Q: The target is the CRISPR-associated endoribonuclease Cas2 from Alphaproteobacteria.

Target sequence: MTMSRGTHLYVFAYDIERDRARARVAKLLENDLVRVQKSVFEGRMTPAAARRIAEKIERELAPTDSLRVYAITAQGLDASRSFGMAPIAEKSAFLLF

Starting minibinder: SIDLEKLGRFLLVIESPRGVVAFYYLLTPYQAIESAENASEEDARFFLEGYREAYKNPNLSPELRKFVKFIIEKYERKLA

Computed backbone of the complex, before any changes:
Amino acid sequence: MTMSRGTHLYVFAYDIERDRARARVAKLLENDLVRVQKSVFEGRMTPAAARRIAEKIERELAPTDSLRVYAITAQGLDASRSFGMAPIAEKSAFLLF
Amino acid sequence: SIDLEKLGRFLLVIESPRGVVAFYYLLTPYQAIESAENASEEDARFFLEGYREAYKNPNLSPELRKFVKFIIEKYERKLA
């Protein structure tokens, strides 16, 4: 069984005030990632690929904006849950300390 | 020596210079070691800079500080 070495599931979550910048960031992410929430996209990639995407997004960010990029390990993904009709967000698999 | 079992999981945060972008890695010490061993040169430079910045945090626990120093040295040897 071949394991994907050097990749993670990356989750890009942004908070961008200006509508046009927000739209440009969404279009940039839609090229290669899956939108899972209004401002949240995910995709499997290397750290280098995630950095290149983040650098492009950073160009659109004002000082009051933010981008958070979470790298989810295989173990973290196995612990992850998704709820549809009545989501319980506190059961999300993003491990916090 | 470092007690890896005592450390548990830790959160590595790597910020852009402007602070508007942050990368979050939730790792066990074993995952951090494996990542360092398997990293490409480009990724190793990225993580090395991240751990160096983390080392400047005065609030690291003594055990975590020792581990961060260990992992920095591991990356430095890889890139030498």

A: All structures and outcomes here are computed predictions, and none has been confirmed by experiment.

Q: The first step is V20R. The binder's loop residue V20 rests against target E58, L61 and P63 and pairs backbones with L67. True or false: the variant and the starting baseline are predicted to bind about equally?

A: False; predicted binding is worse, so V20 stays. The arginine keeps those contacts and hydrogen-bonds to the target's A62 backbone, but binder R18 loses its bonds to the target backbone at E58 and L61. The long, positive side chain may displace its like-charged neighbour.

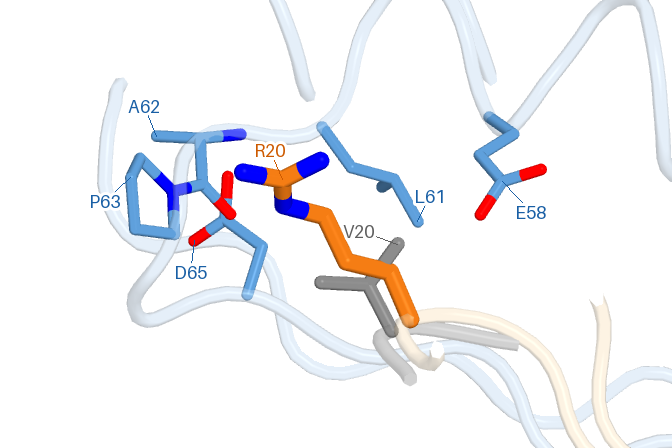
V20R beside target E58, L61, A62 and P63, with the old side chain gray, the new one orange and target residues blue. In every panel, a dashed line is a polar contact in that particular model; the description keeps to bonds found in a majority of the models.

Q: Binder strand residue Y24 lies against target R68 and Y70, hydrogen-bonds to R68 and pairs backbones with V69 and A71. What is expected of Y24F?

A: Probably improved binding, making this the baseline. Phenylalanine keeps the packing and pairing, while the R68 bond disappears, as does one between binder Q31 and target Q75. The hydroxyl seems dispensable, though the contacts don't explain the gain.

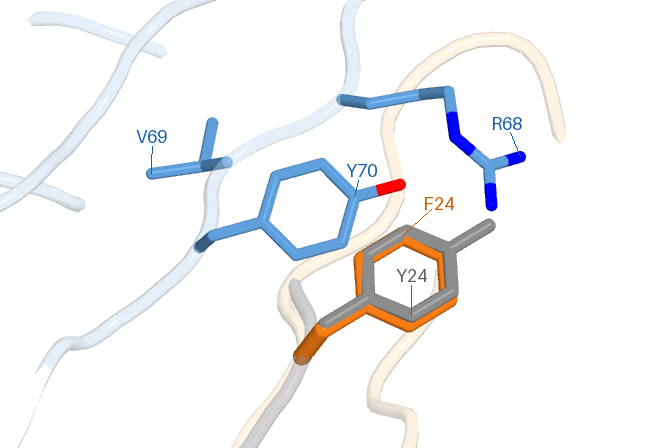
Y24F beside target R68, V69 and Y70.

Q: If the baseline acquires V20K, replacing the valine against target E58, L61 and P63, which way does predicted binding move?

A: Downward, most likely, so valine remains. Lysine bonds to the target's L61 backbone but leaves P63. Although binder Q31 regains target Q75, binder R18 again loses its backbone bonds, suggesting that long, positive residues here disturb the loop.

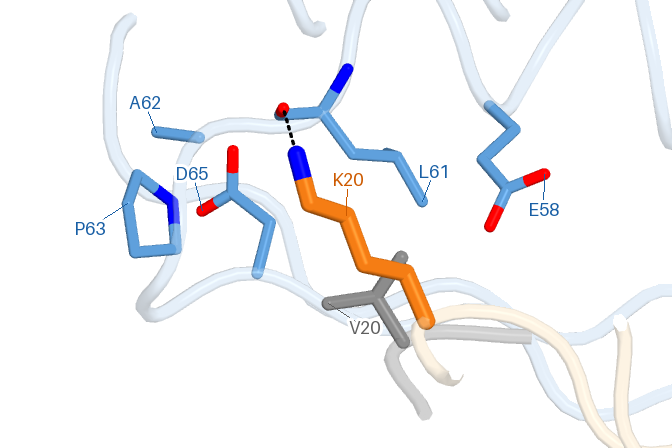
V20K beside target E58, L61 and P63.

Q: Does F24D, replacing the ring against target R68 and Y70, make this a weaker binder in the predictions?

A: Yes, far weaker, and F24 stays. No reliable bound arrangement emerges. Aspartate could in principle pair with arginine, but presumably cannot replace the ring's broad packing surface.

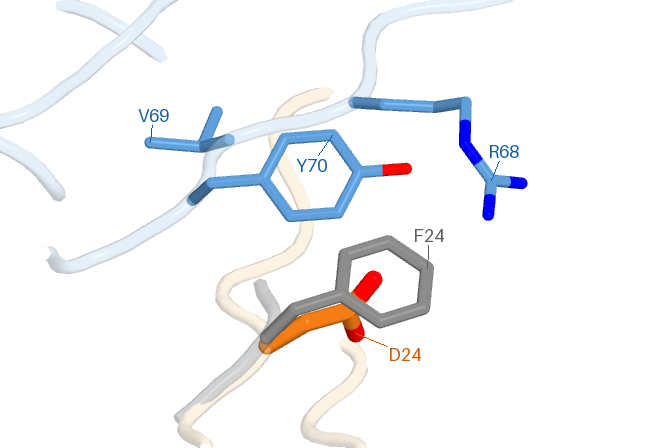
F24D overlaid on the earlier design's pose, beside target R68, V69 and Y70.

Q: Binder loop residue S16 hydrogen-bonds to target E58. Is predicted binding lower or higher after S16K?

A: Lower, so serine is kept. Lysine forms a salt bridge with target E58 and binder Q31 regains target Q75, but binder V20 loses contact with E58. A small side chain may fit this spot better.

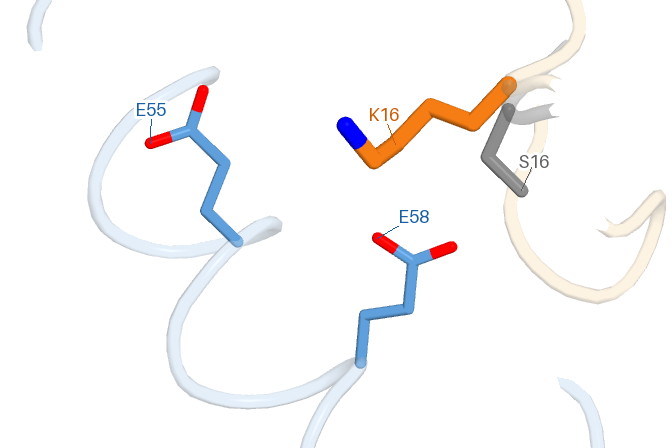
S16K beside target E55 and E58.

Q: D43, in the binder's second helix, touches target P47 and hydrogen-bonds to the A48 backbone. True or false: D43L leaves predicted binding about the same?

A: False; it is far worse, with no dependable model of the complex, and D43 stays. Target P47 and A48 begin a helix, where exposed backbone NH groups generally welcome a carboxylate. Leucine's side chain cannot accept such a bond, which may explain the drop.

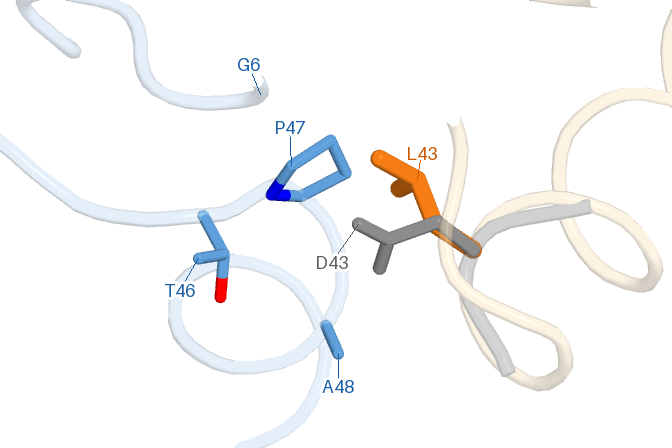
D43L overlaid on the earlier design's pose, beside target T46, P47 and A48.

Q: In the same binder helix, F47 sits against target P47. What is the expected outcome of F47L?

A: Probably stronger binding, and the substitution is carried forward. Leucine still touches the proline, and binder Q31 bonds to target Q75 again. That bond also returns in poorer variants, so a better fit against the proline may matter more.

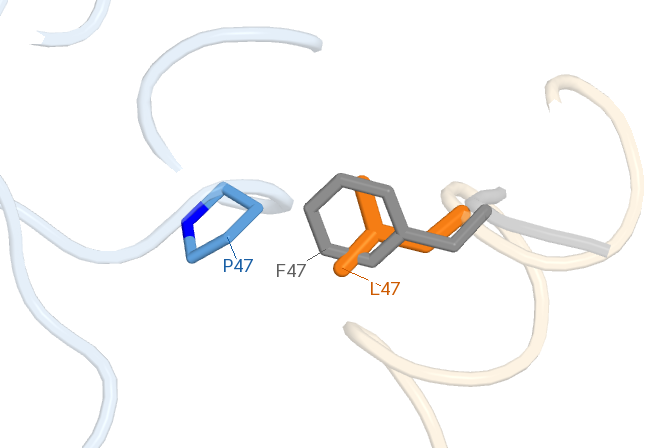
F47L beside target P47.

Q: Suppose the baseline takes D43Q, changing the aspartate that meets target P47 and A48. Where does predicted binding go?

A: Sharply downward, so the baseline stands. The binder cannot be placed with confidence. Glutamine can hydrogen-bond but is longer and neutral, suggesting that polarity alone is insufficient.

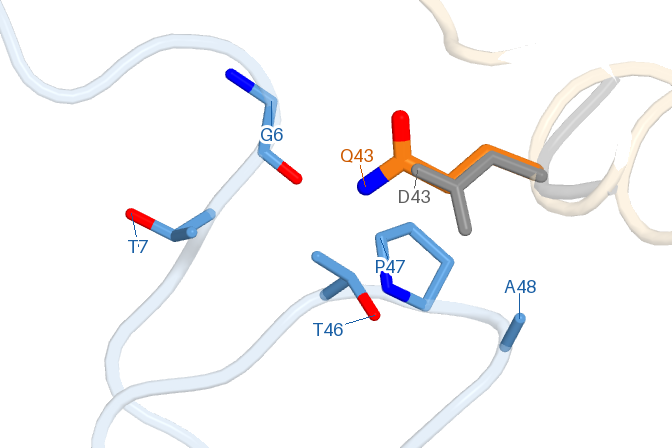
D43Q overlaid on the earlier design's pose, beside target T46, P47 and A48.

Q: With binder L47 in place, F24D again replaces the ring against target R68 and Y70. Is the variant predicted to be weaker?

A: Yes, far weaker, again without a trustworthy complex. F24 is retained, its packing apparently just as necessary in this background.

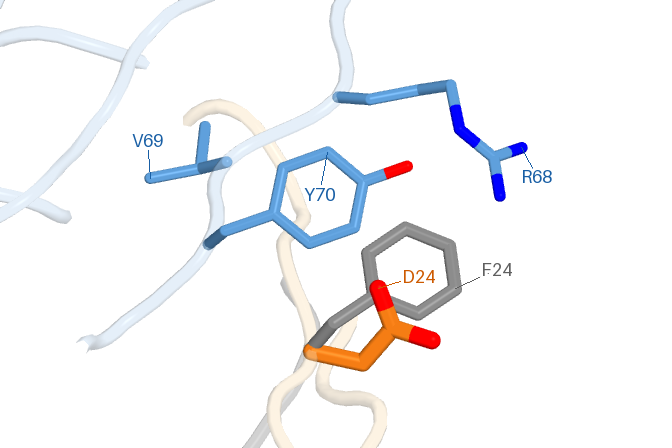
F24D laid onto the earlier design's pose, near target R68, V69 and Y70.

Q: Is computed binding lower or higher after D43I, at the contact with target P47 and A48?

A: Much lower, and aspartate remains. There is no reliable structure to inspect, but isoleucine's nonpolar side chain presumably forfeits the bond to target A48.

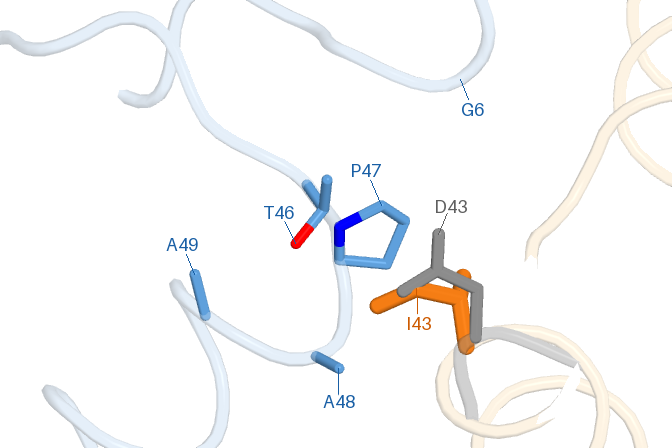
D43I overlaid on the earlier design's pose, beside target P47, A48 and A49.

Q: L64, in the binder's third helix, has no consistent contact with the target. True or false: L64A and the baseline are predicted to bind about equally?

A: False; the variant fares far worse, has no convincing placement and is set aside. Interface contacts don't explain this. The leucine may support the binder's own fold in a way that the smaller alanine cannot.

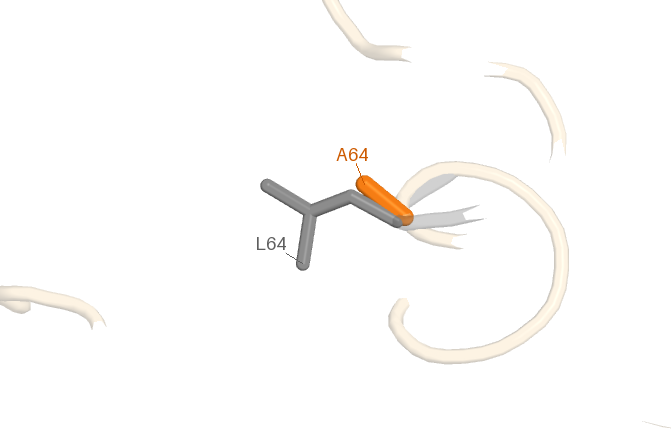
L64A overlaid on the earlier design's pose, with no target residue close enough to draw.

Q: Q31, in the binder's first helix, hydrogen-bonds to target Q75. What is expected from Q31E?

A: Probably improved binding, giving a new baseline. Glutamate instead rests against target T73 and hydrogen-bonds to it. Its carboxylate may find a steadier partner there than glutamine's intermittent one.

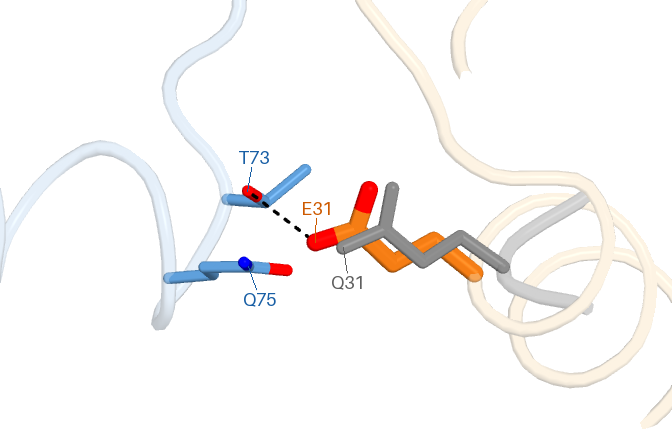
Q31E beside target T73 and Q75.

Q: If D43H replaces the aspartate touching target P47 and bonded to A48, which direction does modelled binding take?

A: Steeply downward, so D43 stays. Histidine still touches target P47 but lacks the A48 bond. Binder Y25 also loses target Y10, and binder N38 loses target R5, suggesting that the disturbance spreads across the interface.

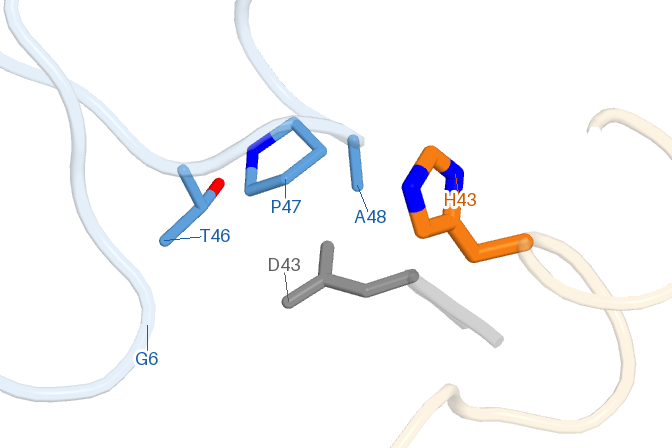
D43H beside target T46, P47 and A48.

Q: N38, in the binder's first helix, hydrogen-bonds to target R5. Does N38D weaken predicted binding?

A: It strengthens it, in fact, and joins the baseline. Aspartate forms a salt bridge with target R5, and binder Y25 gains contact with target H8. The likely benefit is a complementary charge with little change in shape.

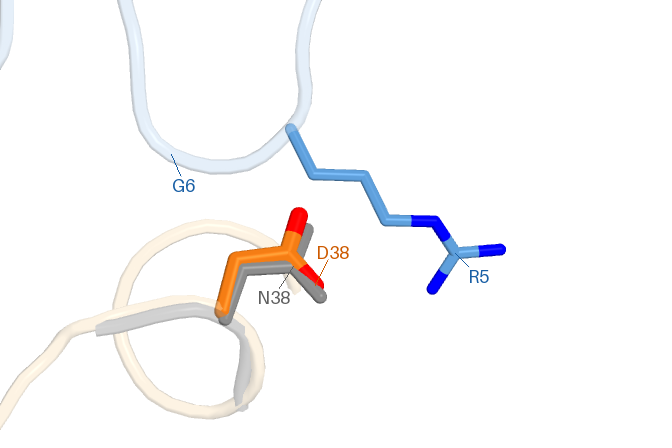
N38D beside target R5 and G6.

Q: Is predicted binding lower or higher with D43V, where aspartate meets target P47 and the A48 backbone?

A: Far lower, with no credible bound arrangement, so the baseline holds. Even a compact replacement does poorly, which points to the carboxylate as the important feature.

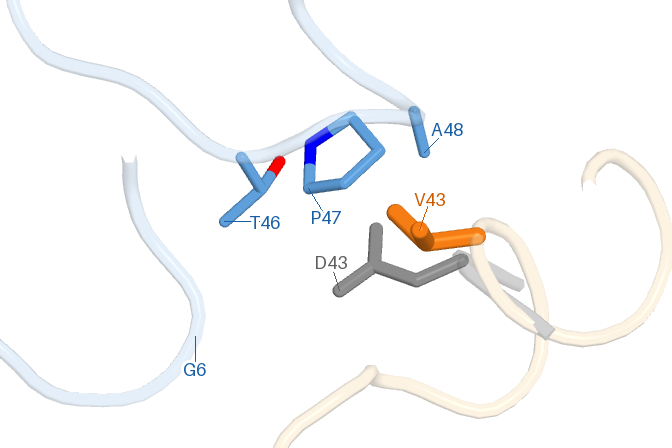
D43V overlaid on the earlier design's pose, beside target T46, P47 and A48.

Q: Binder E31 touches and hydrogen-bonds to target T73. True or false: E31H leaves expected binding about equal?

A: False; it is far worse, and E31 is kept. Histidine loses target T73 and only grazes Q75. Binder R9 loses its bond to target Q75, and binder Y25 its contact with target H8. The ring may lack the reach or charge this site favors.

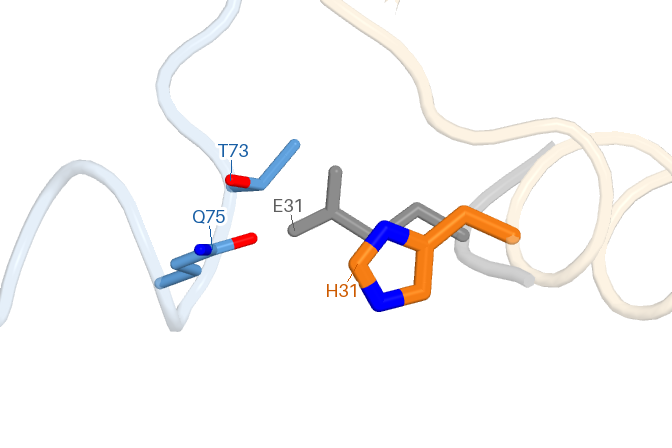
E31H beside target T73 and Q75.

Q: Which design is best overall?

A: The one carrying Y24F/Q31E/N38D/F47L, which has a confidently modelled interface and is predicted to bind far better than the start.

Its sequence: SIDLEKLGRFLLVIESPRGVVAFFYLLTPYEAIESAEDASEEDARFLLEGYREAYKNPNLSPELRKFVKFIIEKYERKLA

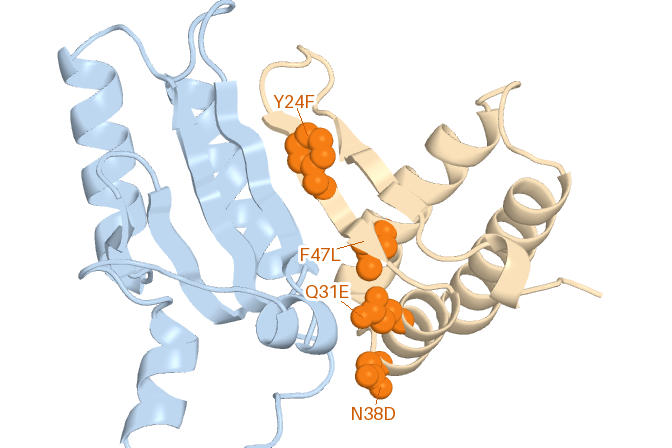
The whole final complex, with the target pale blue, the binder pale orange and side chains that differ from the start as orange spheres.

Q: What does this target want from a binder?

A: The predictions favor a binder segment whose backbone, at V20, A22 and F24, pairs with target L67, V69 and A71. Binder V21, F23 and Y25 add packing, though no step tests them. Position 24 suits an aromatic ring against target R68 and Y70, preferably phenylalanine, while leucine beats phenylalanine at binder position 47.

Around that core, they favor well-placed acidic residues: binder E31 at target T73, D38 at target R5, and especially D43 at the target's A48 backbone, where every replacement tried does far worse.

They disfavor lysine at binder position 16 and lysine or arginine at 20, despite the nearby target E58. Also best avoided are aspartate at 24, histidine at 31 and alanine in place of binder L64, which appears to matter even without steadily touching the target.